# Substitutions in a nanobody directed at PhoP

A helical lysine stood out at the binding site, offering both a charged tip and a long hydrocarbon stem beside a patch of leucines. It belonged to the target, the bacterial alkaline phosphatase synthesis transcriptional regulatory protein PhoP. All structures and binding effects described here were inferred by computation, not observed.

Target sequence: MEVIARVKAQLRRCSEFNYNEKKHTETIVVGELKLDTNSCVIYKGDKPISITSIEYKLLLLLMGNPKKVFTKKQIFESVWNEPFYGDDNTIMVHISKLRDKIEEDSKNPVYLKTIRGLGYKFESKK

Starting nanobody: DVQLQASGGGSVQAGGSLRLSCVASQNISSFFLLGWYRQVPGSQRERVALIISRYDTYAGSVEGRFTISRDNAKNSIYLQMNNLKPEDSAVYYCRAFDDGNYWGQGTQVTVSS

In silico complex, binder last:
């Protein structure tokens, strides 16, 4: 009974969506990257990109505030929820892996920028 | 593990105000994301207002009218909604996210013209 009702509700939503073709959803968009905060998915163009929980938190923090330079301390304490003692390696590893996923050329990033001596910034436009 | 109870919804005329509350069953002060989403039948749940770590962000459609806040002593998140419009009518869900992803049961907001 309950399962059938949920299936019918899902089919109706799909039908309504197809009728309207596109429905604007609230996402965080920077250039070709779209972070869907509902489903914990990021898209590059139309392609979904598999990301880890840490990468999702990094993207939420940075893309949610695209004009802000986040210090290594701010990133670490926000994402790992632990005191930062100056160990850069953890952040750098995750930034590198994230660049491999979202940048066209991870060695020349256009989205996830290092601000020398300060931290990291997500660019707000292409 | 974490249970969220949303309340404060109701019916109001356009231009009116409502304040939503979400109470957590345990301490959520260190959670990475706290916030409010809304859903109209037949649509996906959409972002309304979030506290990401300590940084607030809003959907463009509500910016300037809605204010998210928190009271860590009460394990609570609030959404002050001013100058409400019929298009704000939806079920509003609170969310807490860190290692786990937790949603409240929702509270209905209905804005009549």
């Amino acid at each position: 009974m309950e399962v059938i009702a949920r299936v019918k509700a899902q089919l109706r939503r799909c039908s309504e969506f197809n009728y309207n073709e596109k429905k604007h959803t609230e996402t965080i968009v920077v250039g070709e990257l779209k972070l869907d905060t509902n489903s914990c998915v990021i898209y590059k163009g139309d392609k979904p990109i598999s990301i880890t929980s840490i990468e999702y938190k990094l993207l939420l923090l940075l893309m949610g505030n695209p004009k802000k330079v986040f210090t290594k301390k701010q990133i670490f304490e926000s994402v790992w929820n632990e005191p930062f003692y100056g160990d850069d390696n953890t952040i750098m590893v995750h930034i590198s892996k994230l660049r491999d996923k979202i940048e066209e050329d991870s060695k020349n990033p256009v989205y996830l920028k290092t601000i020398r001596g300060l931290g990291y910034k997500f660019e707000s436009k292409k | 593990d974490v249970q969220l109870q949303a309340s404060g919804g109701g019916s109001v005329q356009a231009g009116g105000s409502l304040r939503l509350s979400c109470v957590a069953s345990q301490n959520i002060s260190s959670f990475f994301l706290l916030g409010w989403y809304r859903q109209v039948p037949g649509s996906q749940r959409e972002r309304v207002a979030l506290i990401i770590s300590r940084y607030d962000t809003y959907a463009g459609s509500v910016e300037g009218r809605f204010t998210i806040s928190r009271d860590n002593a009460k394990n609570s998140i609030y959404l002050q909604m001013n100058n409400l419009k019929p298009e704000d009518s939806a079920v509003y869900y609170c969310r807490a996210f860190d290692d786990g992803n937790y949603w409240g049961q929702g509270t209905q907001v209905t804005v009549s013209s």

Residues were numbered sequentially along each chain, without an antibody scheme. Every substitution was made in the nanobody, and each mutant was built from and compared with the best design so far, the incumbent.

## Leucine in place of Gly100

Gly100, in CDR3, had no steady contact with the target. With leucine there, predicted binding was essentially unchanged, and the starting design remained the incumbent. The leucine only grazed the target's Val7 and Leu11, probably burying too little surface to matter. A new hydrogen bond from the binder's Asp99 to the target's Ser53 brought no evident benefit.

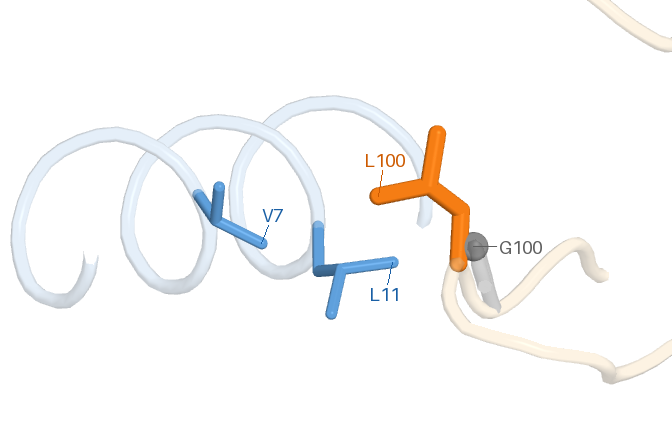
Leucine (orange) in place of Gly100 (gray, superposed on the new pose), with target Val7 and Leu11 (blue). In every panel, a dashed line is a polar contact in that particular model; the description keeps to bonds found in a majority of the models.

## Histidine in place of Thr57, glycine in place of Arg95

Thr57, in CDR2, brushed the target's Gly64, while Arg95, in CDR3, hydrogen-bonded to the backbone of target Thr37. Exchanging them for histidine and glycine greatly reduced predicted binding. The mutant could not be placed reliably on the target. Glycine could not supply arginine's hydrogen bond, but either substitution might have been responsible.

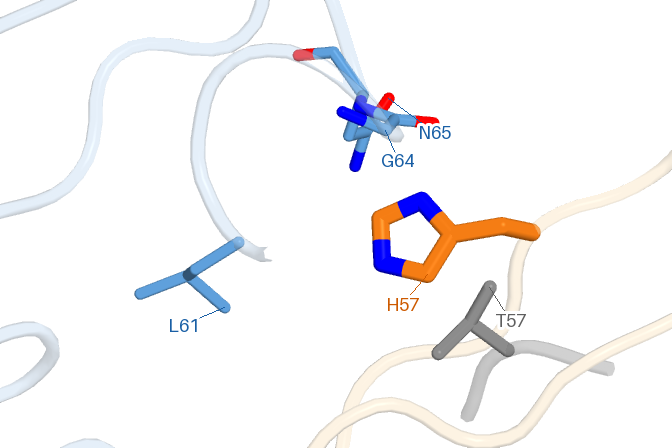
Histidine in place of Thr57, near target Leu61, Gly64 and Asn65.

## Serine in place of Phe32, histidine in place of Tyr55

Phe32, in CDR1, lay against the target's Lys57, Leu60 and Val79, and Tyr55, in CDR2, against its Leu61, Lys68 and Phe70. Predicted binding fell steeply with serine and histidine in their places. No dependable pose emerged, plausibly because two large rings covering nonpolar surface had given way to smaller, polar groups.

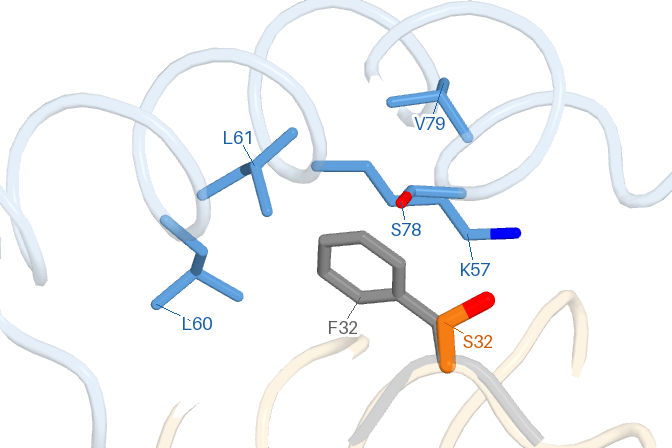
Serine in place of Phe32, laid on the earlier pose, with target Lys57, Leu60 and Val79.

## Glutamate in place of Phe32, glycine in place of Phe97

This mutant put glutamate at position 32, facing target Lys57 and Leu60, and glycine in place of CDR3's Phe97, which rested on target Tyr56. Predicted binding was much reduced, and the pose was uncertain. Any attraction between glutamate and lysine apparently could not compensate for two missing rings.

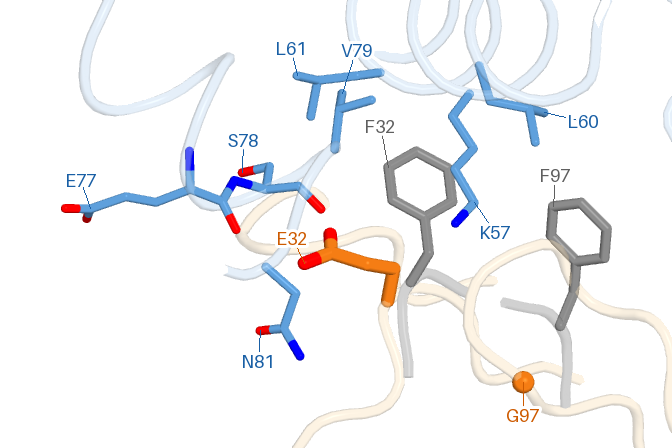
Glutamate in place of Phe32 and glycine in place of Phe97, laid on the earlier pose, with target Lys57, Leu60 and Val79.

## Glutamine in place of Asp56

Asp56, in CDR2, made only glancing contact with the target's Asn65. Glutamine left predicted binding about the same and was not retained. It met Asn65 just as lightly, suggesting that the negative charge contributed little.

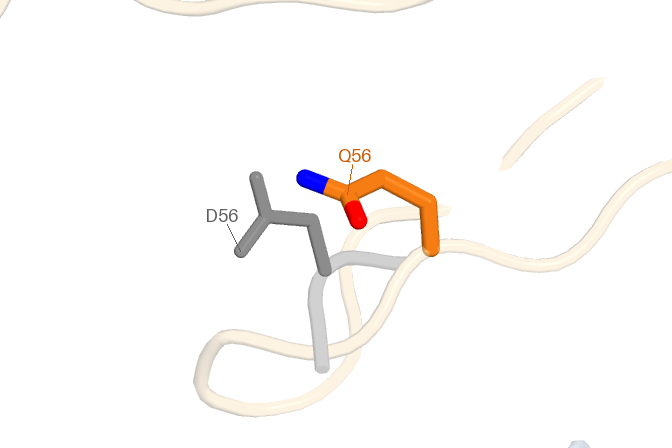
Glutamine in place of Asp56, with no target residue close enough to draw.

## Tryptophan in place of Phe32, glutamine in place of Ser53

Phe32, beside target Leu60, became tryptophan, and the binder's Ser53, which hydrogen-bonded to target Ser78 from CDR2, became glutamine. The pair sharply reduced predicted binding. Both side chains had grown, so crowding was possible, but no trustworthy pose was available to show it.

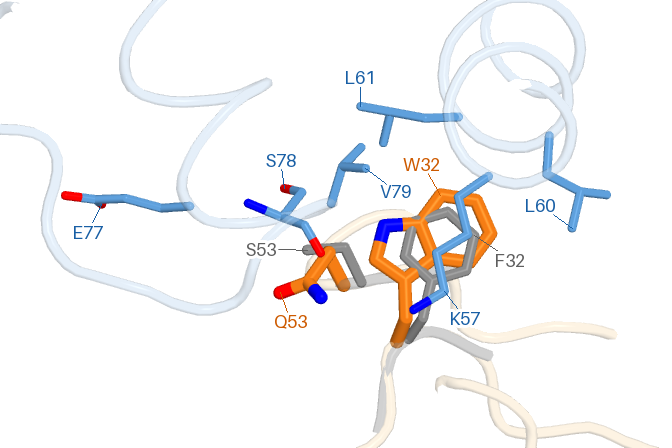
Tryptophan in place of Phe32 and glutamine in place of Ser53, laid on the earlier pose, with target Lys57, Leu60 and Ser78.

## Proline in place of Asp56

Asp56, at the fringe of target Asn65, was next replaced by proline. Predicted binding improved, and this mutant became the incumbent. Contact with Asn65 remained slight and did not explain the gain. Proline restricts the backbone and may have steadied CDR2, which glutamine could not have done in the same way.

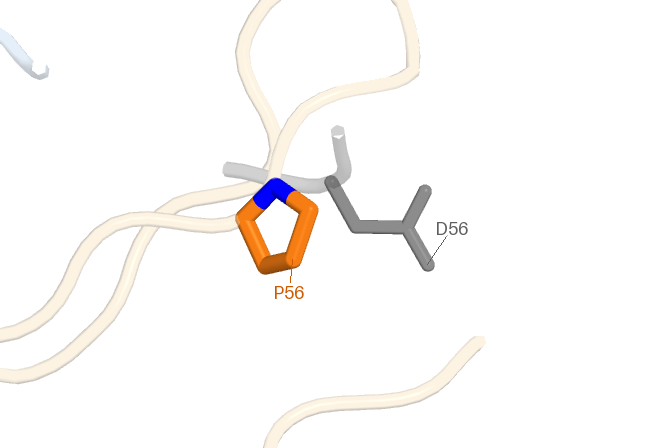
Proline in place of Asp56, with no target residue within drawing range.

## Arginine in place of Tyr55, histidine in place of Pro56

Arginine replaced Tyr55, which covered target Leu61, Lys68 and Phe70, and histidine replaced Pro56, beside target Asn65. Predicted binding dropped a long way, and the model settled on no convincing pose. A positive charge near Lys68 might have been unfavorable, though the proline's restraint had also gone.

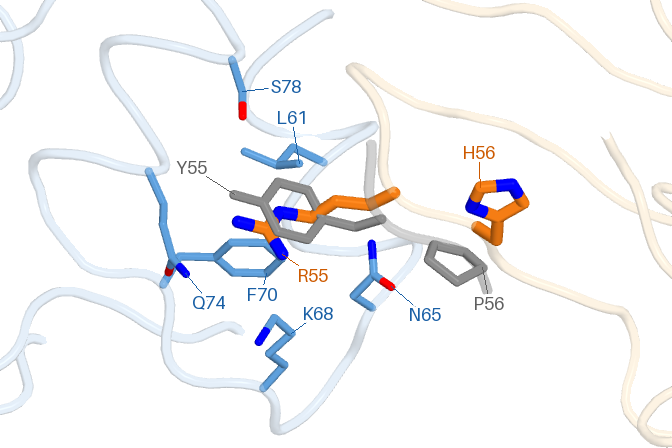
Arginine in place of Tyr55 and histidine in place of Pro56, with target Leu61, Asn65, Lys68 and Phe70.

## Lysine in place of Arg54, tryptophan in place of Phe97

Arg54, in CDR2, skimmed the target's Gln74 and Glu77, while Phe97 now touched its Phe17, Tyr56 and Leu60. Lysine and tryptophan together improved predicted binding, and both were carried forward. The lysine made no lasting contact, whereas the tryptophan lay against target Tyr56 and Lys57. Its broad ring may have suited the neighboring aromatic and lysine stem, but neither substitution was tested alone.

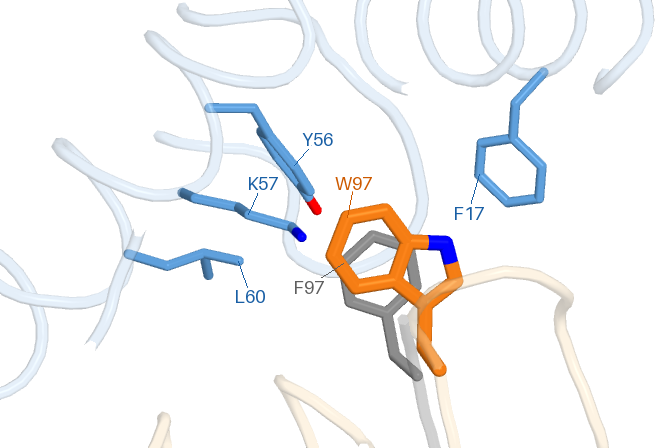
Tryptophan in place of Phe97, with target Phe17, Tyr56, Lys57 and Leu60.

## Tryptophan in place of Phe32, tyrosine in place of Asp99

Phe32 contacted target Lys57, Leu60, Ser78 and Val79, while Asp99, in CDR3, had no stable partner. With tryptophan and tyrosine substituted, predicted binding was reduced. Trp32 reached target Leu61 and hydrogen-bonded to the Ser78 backbone. Tyr99 touched target Ala9, Phe17 and Ser53 and hydrogen-bonded to Lys57. However, the binder's Asp98 lost its salt bridge to Lys57, and its Arg47 left target Glu26, so the added bulk may have displaced more than it contributed.

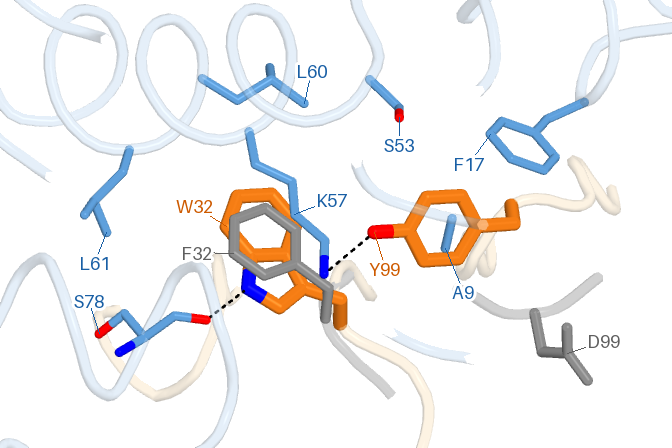
Tryptophan in place of Phe32 and tyrosine in place of Asp99, with target Phe17, Lys57, Leu60 and Ser78.

## Valine in place of Ile52, glycine in place of Arg95

Ile52, in CDR2, sat on the target's Leu60 and Leu61, and Arg95 bonded to its Thr37 backbone. Shortening them to valine and glycine reduced predicted binding. Valine kept both leucine contacts, but glycine engaged nothing, and the binder's Phe32 slipped off target Val79. The missing arginine was the likelier cause, although it was not isolated.

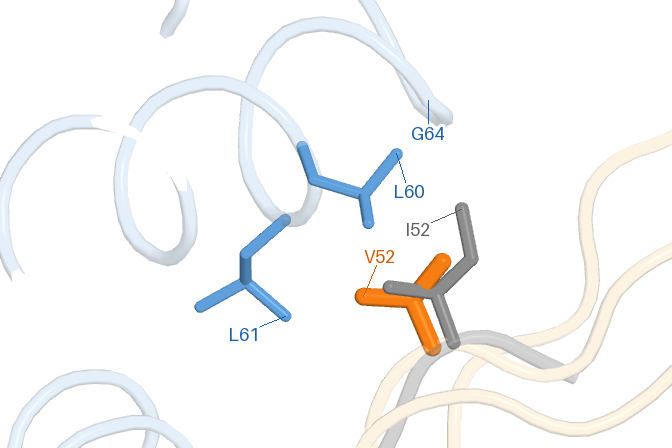
Valine in place of Ile52, with target Leu60, Leu61 and Gly64.

## Leucine in place of Gly100

Gly100 still lacked a target partner when leucine was tried in the newer background. Predicted binding was effectively unchanged, so glycine stayed. The leucine found no steady contact, and the hydrogen bond from binder Asp99 to target Ser53 reappeared without apparent advantage.

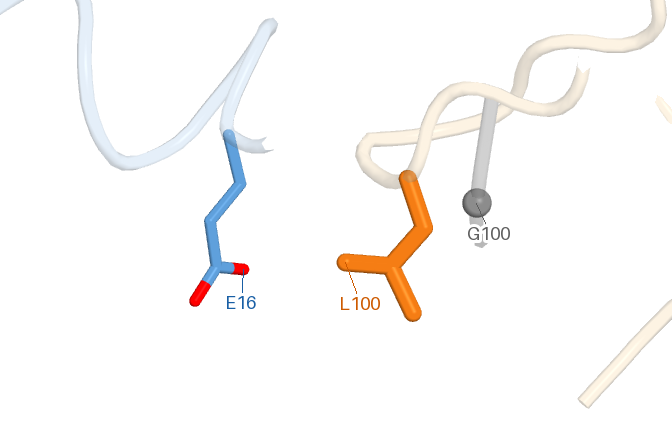
Leucine in place of Gly100, near target Glu16.

## Leucine in place of Phe32, glycine in place of Asp98

Phe32 spanned target Lys57, Leu60, Ser78 and Val79, and Asp98, in CDR3, formed a salt bridge with Lys57. A large reduction in predicted binding followed their replacement by leucine and glycine. Leucine kept only Lys57 and Leu60, the salt bridge vanished, and the binder's Tyr55 lost target Gln74. Hydrophobicity alone may not have replaced a flat ring, though glycine could also have loosened CDR3.

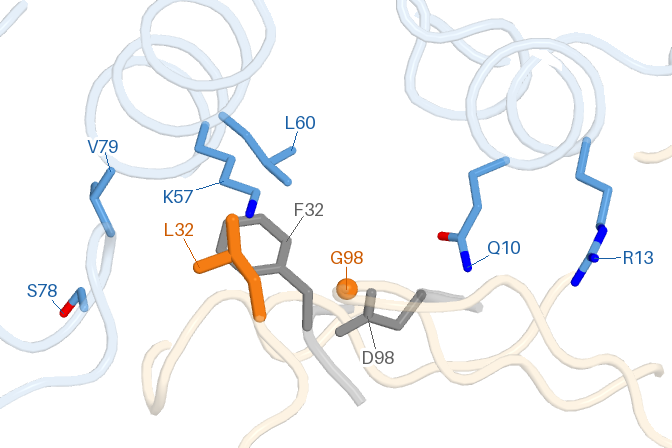
Leucine in place of Phe32 and glycine in place of Asp98, with target Lys57, Leu60, Ser78 and Val79.

## Leucine in place of Tyr55, glutamate in place of Asp99

Leucine replaced Tyr55, which lay across target Leu61, Lys68, Phe70 and Gln74, and glutamate replaced the unengaged Asp99. Predicted binding was greatly reduced. Leu55 touched only target Asn65 and Phe70, and the binder's Ile52 also lost Leu61. Glu99 gained a hydrogen bond to target Ser53, but this seemingly could not offset the uncovered nonpolar surface.

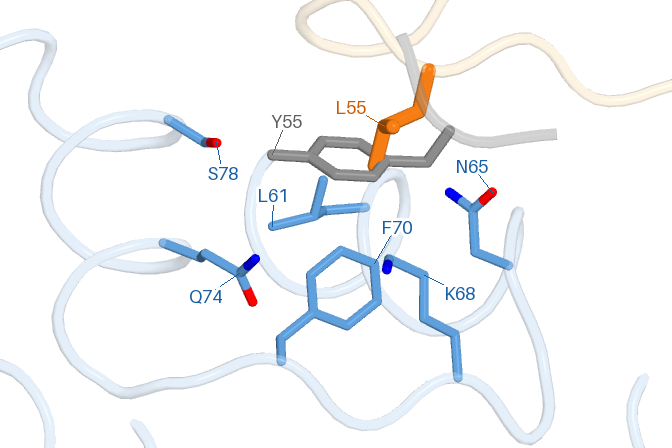
Leucine in place of Tyr55, with target Leu61, Asn65, Lys68, Phe70 and Gln74.

## Histidine in place of Tyr55, tyrosine in place of Pro56

Tyr55, on the target's Leu61 and Phe70 patch, became histidine, and Pro56, whose backbone now hydrogen-bonded to target Asn65, became tyrosine. This combination severely reduced predicted binding. The pose shifted, and the new tyrosine merely brushed Asn65. His55 kept Leu61 and Phe70 and hydrogen-bonded to target Ser78, while the binder's Ser53 lost its own bond there. The smaller ring, the absent proline or both may have unsettled CDR2.

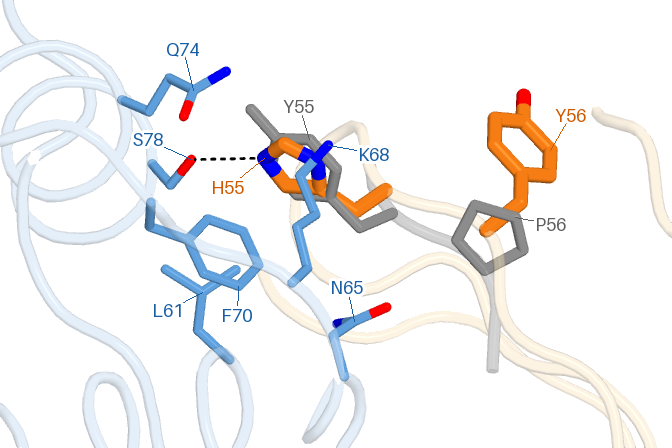
Histidine in place of Tyr55 and tyrosine in place of Pro56, with target Leu61, Asn65, Phe70 and Ser78.

## Tyrosine in place of Phe32, tyrosine in place of Asp98

Tyrosines replaced both Phe32, which lay against target Lys57, Leu60, Ser78 and Val79, and Asp98, the salt-bridge partner of Lys57. Predicted binding improved, making this the new incumbent. Tyr32 stayed on Lys57 and Leu60 and added a hydrogen bond to the Lys57 backbone. Tyr98 had no steady contact, so the salt bridge was dispensable here. Elsewhere, binder Arg47 bonded to the target's Thr27 backbone, Ile52 reached its Gly64, and Arg95 paired with its Glu26. The hydroxyl of Tyr32 plausibly helped seat the nanobody, but credit belonged to the pair.

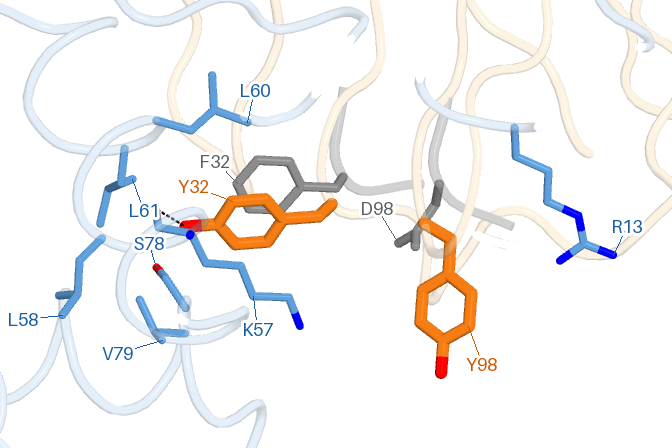
Tyrosine in place of both Phe32 and Asp98, with target Arg13, Lys57, Leu60 and Val79.

## Serine in place of Tyr55, asparagine in place of Tyr102

Tyr55 still covered target Leu61, Lys68, Phe70 and Gln74, and Tyr102, in CDR3, leaned on target Tyr19. Serine and asparagine in their places left predicted binding far below the incumbent's. The pose could not be established, consistent with the loss of two separate aromatic contacts.

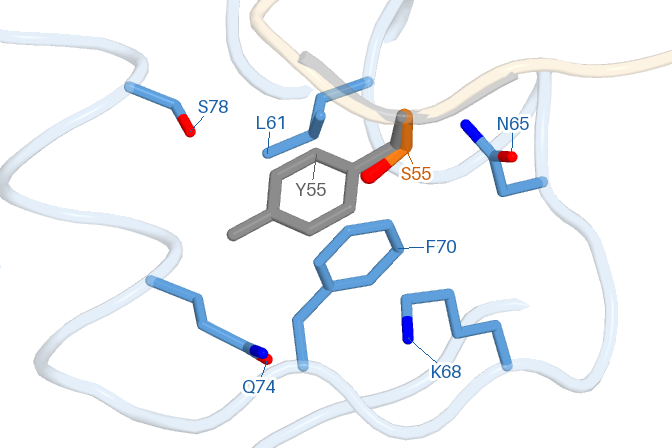
Serine in place of Tyr55, laid on the earlier pose, with target Leu61, Lys68, Phe70 and Gln74.

## Histidine in place of Tyr32

Tyr32 rested on target Lys57 and Leu60 and hydrogen-bonded to the Lys57 backbone. Histidine alone greatly reduced predicted binding. It lost Leu60 and bonded instead to the backbones of target Ser78 and Val79. The pose moved, breaking the contacts of binder Arg45 with target His24 and binder Arg47 with target Thr27. The shorter, more polar ring apparently could not hold the same register.

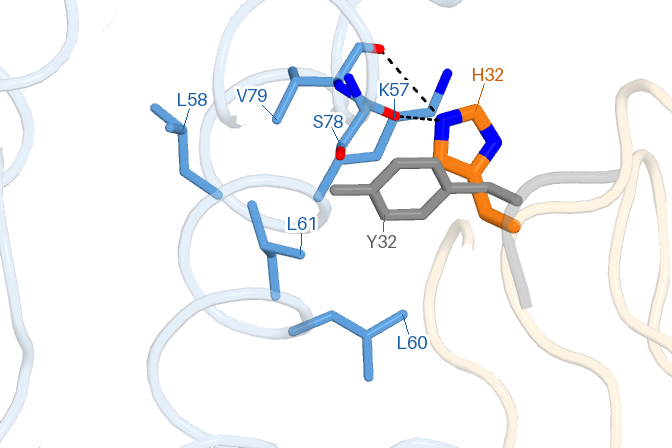
Histidine in place of Tyr32, with target Lys57, Leu60, Ser78 and Val79.

## The resulting design and the preferences of the site

The best design carried Tyr32, Lys54, Pro56, Trp97 and Tyr98. Its predicted binding was greatly improved over the start, and its interface was modelled with confidence.

Final nanobody: DVQLQASGGGSVQAGGSLRLSCVASQNISSFYLLGWYRQVPGSQRERVALIISKYPTYAGSVEGRFTISRDNAKNSIYLQMNNLKPEDSAVYYCRAWYDGNYWGQGTQVTVSS

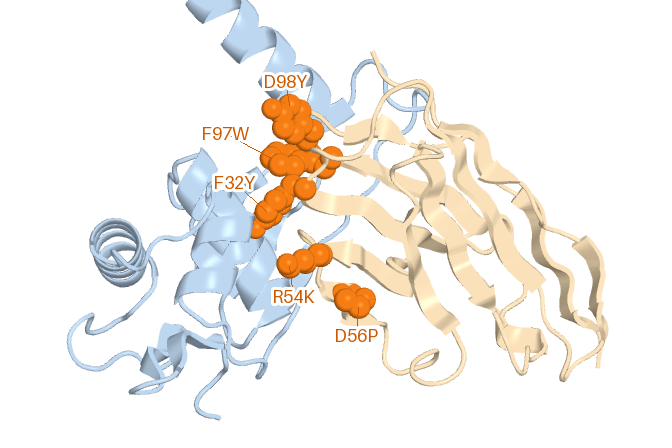
The final complex, with the target pale blue, the binder pale orange and side chains differing from the start as orange spheres.

The predictions favored three aromatic residues on the binder: tyrosine at 32 against target Lys57 and Leu60, tyrosine at 55 across Leu61, Lys68, Phe70 and Gln74, and tryptophan at 97 against Cys40, Tyr56 and Lys57. Binder Leu33 and Ile52 added aliphatic cover for the target's leucines, and proline was preferred at 56, perhaps for its rigidity.

Polar contacts completed the modelled interface. The binder's small Ser53 bonded to target Ser78, and its Arg95 to Glu26, Thr37 and Asn38. Framework Arg45 and Arg47, never varied, engaged target His24 and Glu26, respectively.

The predictions disfavored histidine at binder position 32. They also disfavored, though only in paired substitutions, serine, glutamate, leucine or tryptophan there, every tested replacement of Tyr55, and glycine at 95 or 97. Leucine at 100 offered nothing, and the target's Lys57 could be accommodated without a salt bridge, by rings against its side chain and a hydrogen bond to its backbone.